Mutating a minibinder against BolA

The starting design is an 84-residue minibinder that lays its first helix and first strand against the DNA-binding transcriptional regulator BolA from Alphaproteobacteria. All structures and binding effects here are inferred by computation, not observed.

Target sequence: MSTKTQMEELLENAFSPIFMEVRDVSEAHAGHAGARPGEETHFEVDIISATFAGKSRVQSHRLIHEILQPLLRTTVHALALNVKSS

Starting binder: SAEEREAARFVLYAFLEANESDVEQTALEPGRVSFRKPGDRVVVAELDPVALARGRVTIDGAEYRARLVPSADGARVLRLRRLQ

This is the structural model for those sequences.
Amino acid sequence: MSTKTQMEELLENAFSPIFMEVRDVSEAHAGHAGARPGEETHFEVDIISATFAGKSRVQSHRLIHEILQPLLRTTVHALALNVKSS
Amino acid sequence: SAEEREAARFVLYAFLEANESDVEQTALEPGRVSFRKPGDRVVVAELDPVALARGRVTIDGAEYRARLVPSADGARVLRLRRLQ
Repeated sequence: MSTKTQMEELLENAFSPIFMEVRDVSEAHAGHAGARPGEETHFEVDIISATFAGKSRVQSHRLIHEILQPLLRTTVHALALNVKSS
Repeated sequence: SAEEREAARFVLYAFLEANESDVEQTALEPGRVSFRKPGDRVVVAELDPVALARGRVTIDGAEYRARLVPSADGARVLRLRRLQ
């Protein structure tokens, strides 16, 4: 199962987002520090969920980072987030 | 490394807490944390391992002293103080 699919499943299960886009942007960073040929290491995430309503931006970021820790500790080297409540 | 990734998260949270209202995107990357603001302005925190070991972080070209301090609930939070 790809890292992208694993990320999508983790976020879907945790936040039931009304909108989510997970983008593997590793090719755009090929040759940069932390890039590994053929590996999914750089991701961008746009996520909108009611679970973030009433939370500070720090609280929402902590929740996402916590859910993604299995990937952030292993394969995901870079993560860009755009987080909104619904 | 795991230690560098943990430090990067703490820098991200400290910056967000201090500058909450106009950050559109955050990014954790090897050796850096960045924040995109309206108008495609990007603020970058450089996390050089040598400087970080001495409690130093560069944010948008300015140097900061970074110290992990205990919070009231026993967790650790990062405190940033600008130098000059």

On the binder's first helix, Arg9, Leu12, Tyr13 and Leu16 cover a target helix bearing Val58, His61, Arg62 and His65. The binder's first strand pairs with a target strand, through backbone hydrogen bonds from binder Thr26 and Leu28 to target Leu81 and Leu79. The loop between the binder's helix and strand holds target Arg57. Every mutation below is in the binder, made on the baseline, meaning the best design so far.

Round 1 is L12F+Y13N+L16F, in the first helix. Leu12 touches target His61, Leu16 touches Val58 and His61, and Tyr13 lies across Val58, His61, Arg62 and His65, hydrogen bonding to the last. The variant's engagement with the target likely fades sharply. No reliable pose emerges. Losing the broad tyrosine ring or crowding in phenylalanines could be responsible, but the effects can't be separated.

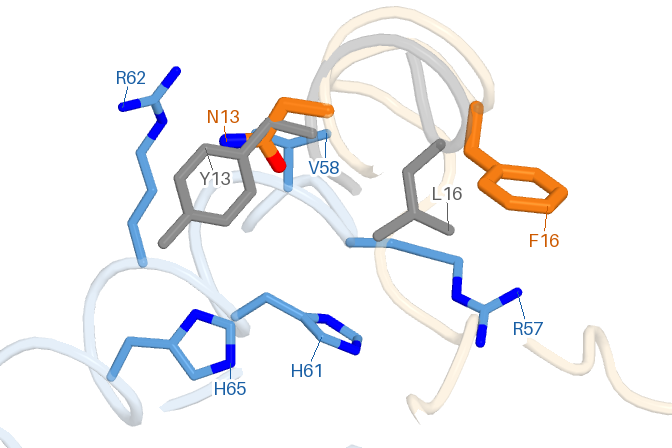
Y13N and L16F on the baseline pose by target Val58, His61, Arg62 and His65, with old side chains gray, new ones orange and target residues blue. Each close-up shows one of several predicted models, with close polar atoms joined by dashes; the description keeps to bonds found in a majority of the models.

Round 2 is K37F, in the second strand, where the lysine has no steady target contact. Upon this mutation, the complex is predicted to form more readily, and K37F joins the baseline. The phenylalanine also stays off the target, so contacts don't explain the gain. Aromatic residues often suit strands, which might help the fold.

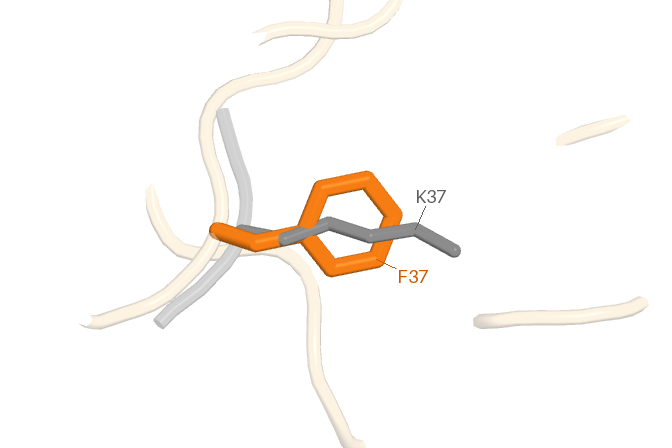
K37F, with no target residue close enough to draw.

Round 3 is E20D. This loop glutamate rests against target Arg57 and hydrogen bonds to it through its own backbone. Set against the baseline, the variant is expected to bind about the same and is not kept. The shorter aspartate only grazes Arg57, suggesting that this contact is dispensable.

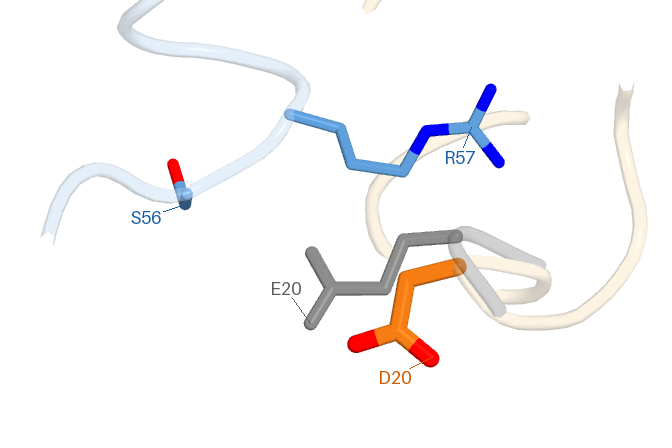
E20D beside target Ser56 and Arg57.

Round 4 is L28N, in the first strand. The leucine's side chain sits on target His65 while its backbone pairs with Leu79. Against the target, the variant performs far worse than the baseline in the prediction. It has no dependable placement. Asparagine offers the same backbone groups, but is polar and a poor strand former, so it probably weakens both packing and pairing.

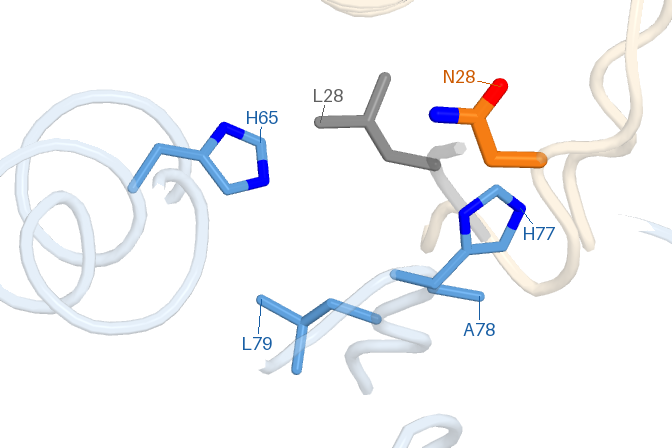
L28N on the baseline pose, near target His65, His77, Ala78 and Leu79.

Round 5 is V23L, at a loop residue whose backbone hydrogen bonds to target Arg57. The computed effect on binding is severely detrimental. The complex can't be modelled with confidence. Since the original contact uses the backbone, valine's shape may matter for holding the loop in position.

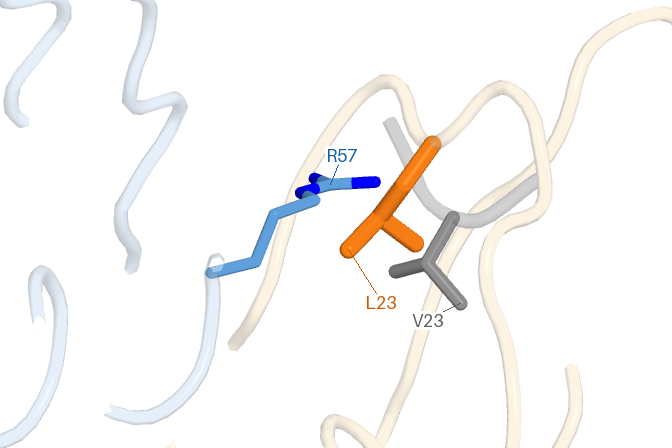
V23L on the baseline pose, beside target Arg57.

Round 6 is R5V+E20S+L28Q. Arg5, in the first helix, touches target Leu72 and hydrogen bonds to the backbone of Leu72, Val76 and His77. Glu20 meets target Arg57, and Leu28 meets His65 and Leu79. Predicted affinity goes far down, with no trustworthy pose. Valine can't replace arginine's hydrogen bonds, and position 28 again turns polar, so there is more than one plausible cause.

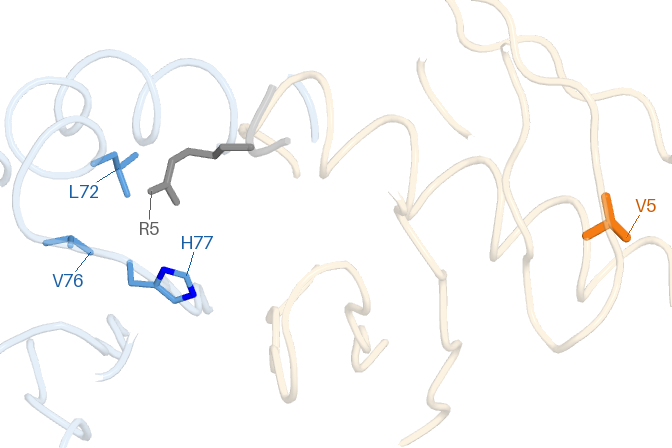
R5V on the baseline pose, near target Leu72, Val76 and His77.

Round 7 is Y13F, which removes the hydroxyl from the helix tyrosine that covers target Val58, His61, Arg62 and His65. Engagement with the target likely weakens, and the baseline stands. The ring keeps its neighbors but loses the hydrogen bond to His65. Elsewhere, binder Gln25 gains contact with target Asn82, binder Glu24 loses its backbone bond to Asn82, and binder Arg5 lets go of target Leu72's side chain and His77's backbone. The hydroxyl appears to help seat the whole binder.

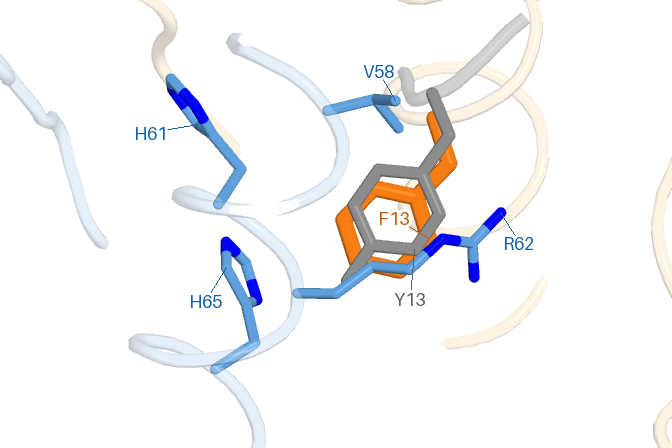
Y13F among target Val58, His61, Arg62 and His65.

Round 8 is A75R, in the sixth strand, where the alanine makes no lasting target contact. With this mutation, the modelled complex forms more readily, and A75R is carried forward. The arginine forms a salt bridge with target Glu66 and lies against Arg62. That brings like charges close, but the salt bridge and added packing seem to outweigh the repulsion.

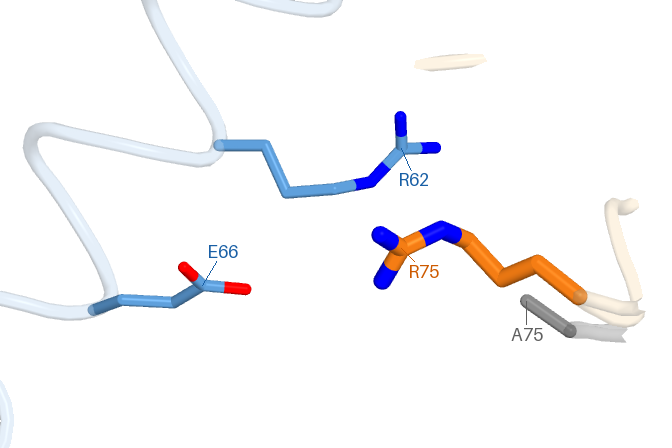
A75R with target Arg62 and Glu66.

Round 9 is S34A, at a second-strand serine with no steady hold on the target. Compared with the baseline, the variant is predicted to bind far more weakly. No convincing pose is found, and interface contacts don't explain why. The serine might support the binder's own sheet.

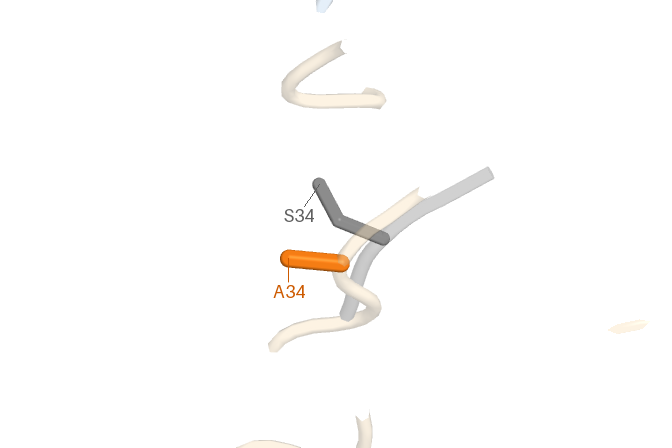
S34A on the baseline pose, with no target residue in drawing range.

Round 10 is L16D. In the current baseline this helix leucine nestles against target Arg57, Val58 and His61. The variant's computed performance falls far below the baseline's, and its position on the target is uncertain. Despite the nearby arginine, the site probably needs a nonpolar side chain. Aspartate is costly to strip of water and is also poor in mid-helix.

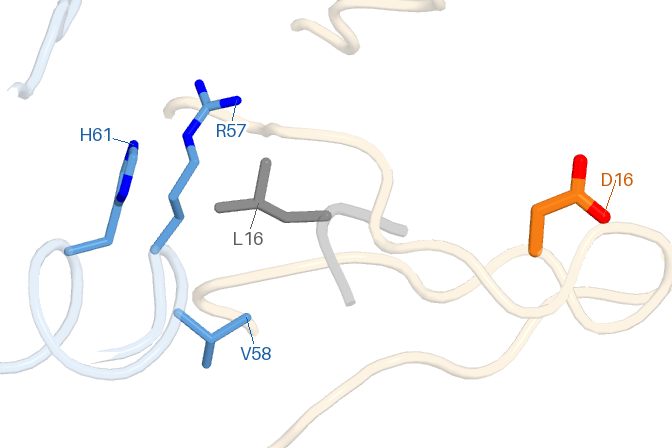
L16D on the baseline pose, near target Arg57, Val58 and His61.

Round 11 is S21P, at a loop serine that just brushes target Arg57. The predicted effect on binding is strongly unfavorable. The binder finds no clear docking position. With so little direct contact to lose, a likelier cause is that proline's rigid backbone distorts the loop.

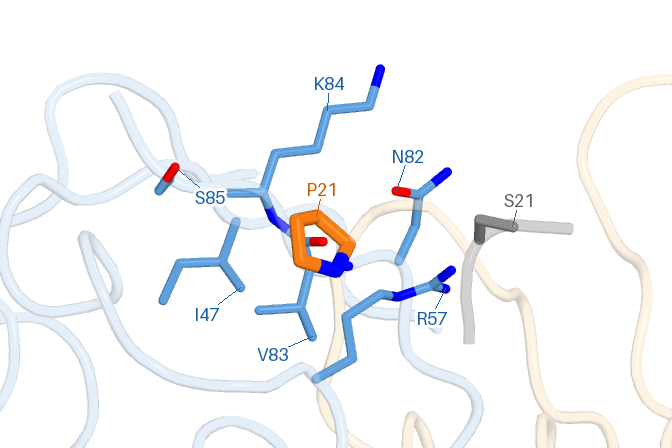
S21P on the baseline pose, near target Arg57, Asn82, Val83 and Lys84.

Round 12 is R9Q+E20D+A72P. Arg9, in the first helix, leans on target His65, Glu20 touches and hydrogen bonds to target Arg57, and Ala72 sits in a loop without steady target contact. Predicted affinity stays about flat, so the set is not adopted. Gln9 hydrogen bonds to His65, while neither Asp20 nor Pro72 holds the target. Binder Leu12 regains contact with target His61, and binder Leu16 loses Val58. Gains and losses may cancel, though the result again suggests Glu20 is replaceable.

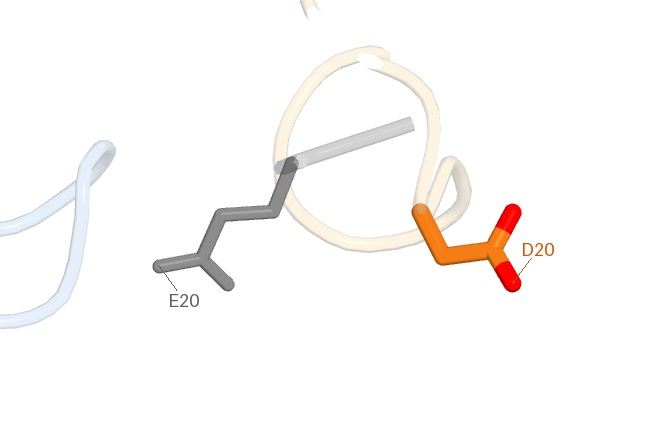
E20D with the earlier binder laid onto the new pose, and no target residue close enough to draw.

Round 13 is L28Y, at the strand leucine that rests on target His65 and pairs with Leu79. The variant's engagement with the target likely declines, and leucine stays. Tyrosine keeps both interactions, so the contacts alone don't account for the loss. Taken with L28N, it suggests that a large ring preserves the pose better than a small polar group but fits less well than leucine.

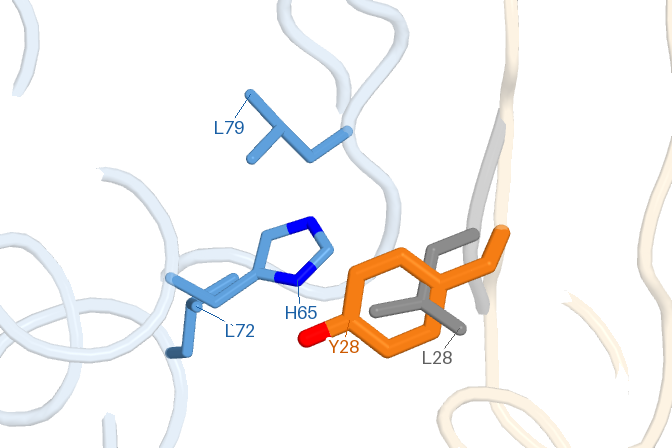
L28Y near target His65, Leu72 and Leu79.

Round 14 is Y13H+L28V+R75S. Tyr13 spans the target helix from Val58 to His65, Leu28 meets target His65 and Leu79, and Arg75 reaches target Arg62 and Glu66. Upon these mutations, the complex is expected to form far less readily. No credible pose remains. Each contacting side chain shrinks, and serine can't make the salt bridge, but no one change can be blamed.

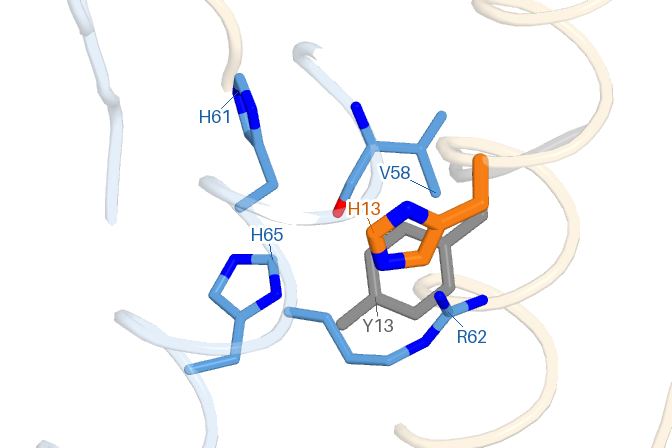
Y13H on the baseline pose, among target Val58, His61, Arg62 and His65.

Round 15 is R5P+A7E+L28I. Arg5 touches target Leu72 and bonds to the backbone of Leu72 and Val76, its helix neighbor Ala7 has no steady target contact, and Leu28 meets target His65 and Leu79. Next to the baseline, the variant is modelled as binding much more weakly, with its placement unresolved. Proline removes arginine's hydrogen bonds and may disrupt the helix, so this says little about isoleucine alone.

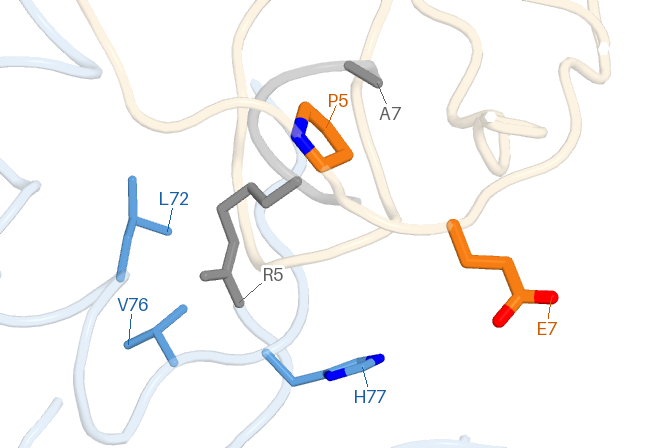
R5P and A7E on the baseline pose, near target Leu72, Val76 and His77.

Round 16 is E4A+P49L+A72P, in the first helix, the second helix and a loop, respectively. None of the old residues steadily touches the target. The variant is predicted to outperform the baseline, and all three mutations are kept. The new residues also stay off the target, leaving the gain unexplained by contacts. Better helix propensity or a stiffer loop could contribute, but no mutation is tested alone.

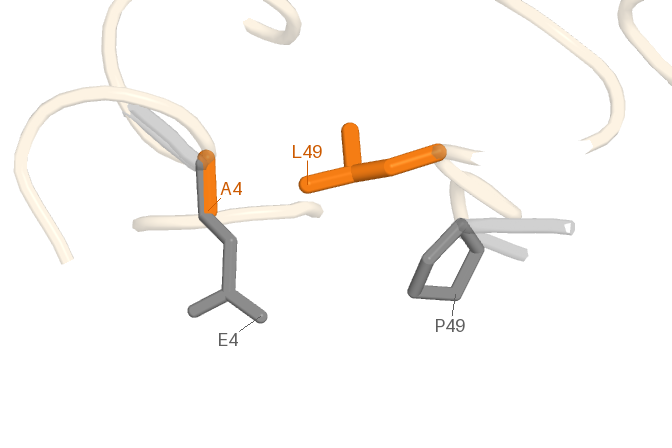
E4A and P49L, with no target residue near enough to draw.

Round 17 is L16F+D22R+V23P. Leu16 sits against target Arg57, Val58 and His61, while in the loop Asp22 skims Arg57 and Val23 bonds to it through the backbone. The modelled effect on binding is heavily detrimental, and no pose is well supported. Extra bulk at 16, a positive charge near Arg57 and a constrained loop backbone are all possible causes.

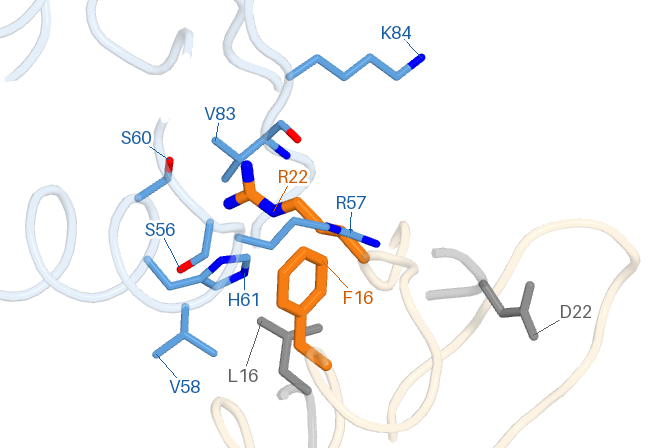
L16F and D22R on the baseline pose, near target Arg57, Val58, His61 and Lys84.

Round 18 is V23A, at the loop valine whose backbone binds target Arg57. Predicted affinity drops steeply. The pose shifts, and Ala23 has no stable target contact. Binder Glu20 also loses its backbone bond to Arg57, binder Arg9 leaves target His65, and binder Glu29 loses a hydrogen bond to target His77. Since both leucine and alanine fare badly, valine's size and branching probably set the loop's shape.

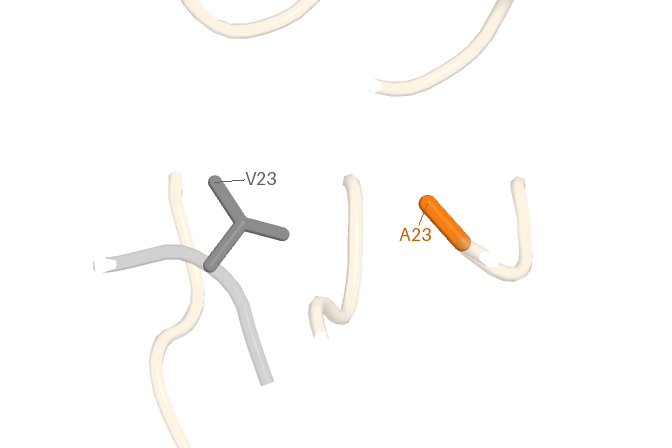
V23A with the earlier binder laid onto the new pose, and no target residue in drawing range.

The best design overall carries E4A+K37F+P49L+A72P+A75R. It is predicted to bind far better than the start, with a confidently modelled interface, although Arg75 is the only new residue that contacts the target.

Final binder: SAEAREAARFVLYAFLEANESDVEQTALEPGRVSFRFPGDRVVVAELDLVALARGRVTIDGAEYRARLVPSPDGRRVLRLRRLQ

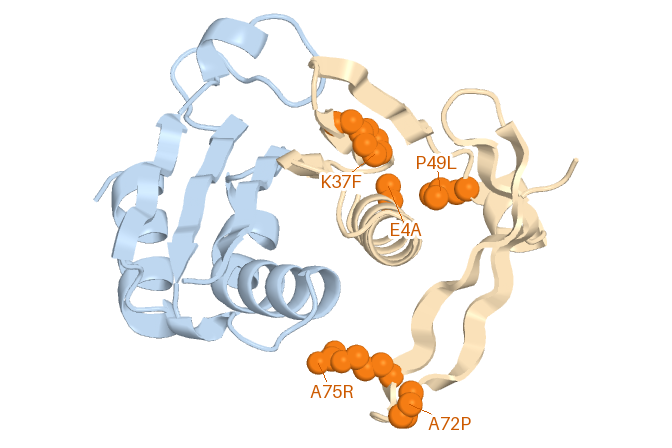
The whole final complex, with the target pale blue, the binder pale orange and side chains that differ from the start as orange spheres.

For this target, the predictions favor covering its helix while pairing with its strand. On the binder, that means a ring with a hydroxyl at Tyr13 for target His65, a nonpolar Leu16 against Val58 and His61, and a medium-sized nonpolar Leu28 against His65. Binder Thr26 and Leu28 supply the backbone pairing, and Val23 appears to position the loop at target Arg57. At the edge, binder Arg75 adds a salt bridge to target Glu66. Binder Arg5 anchors to the target backbone around Leu72 and Val76, though it is never mutated alone.

The predictions leave some freedom at binder positions 20 and, less certainly, 9. They disfavor aspartate at 16, small polar or bulky aromatic side chains at 28, losing the Tyr13 hydroxyl, resizing Val23 and proline at 21. They also favor keeping Ser34, Phe37 and the Ala4, Leu49 and Pro72 set, whose effects arise without steady target contact.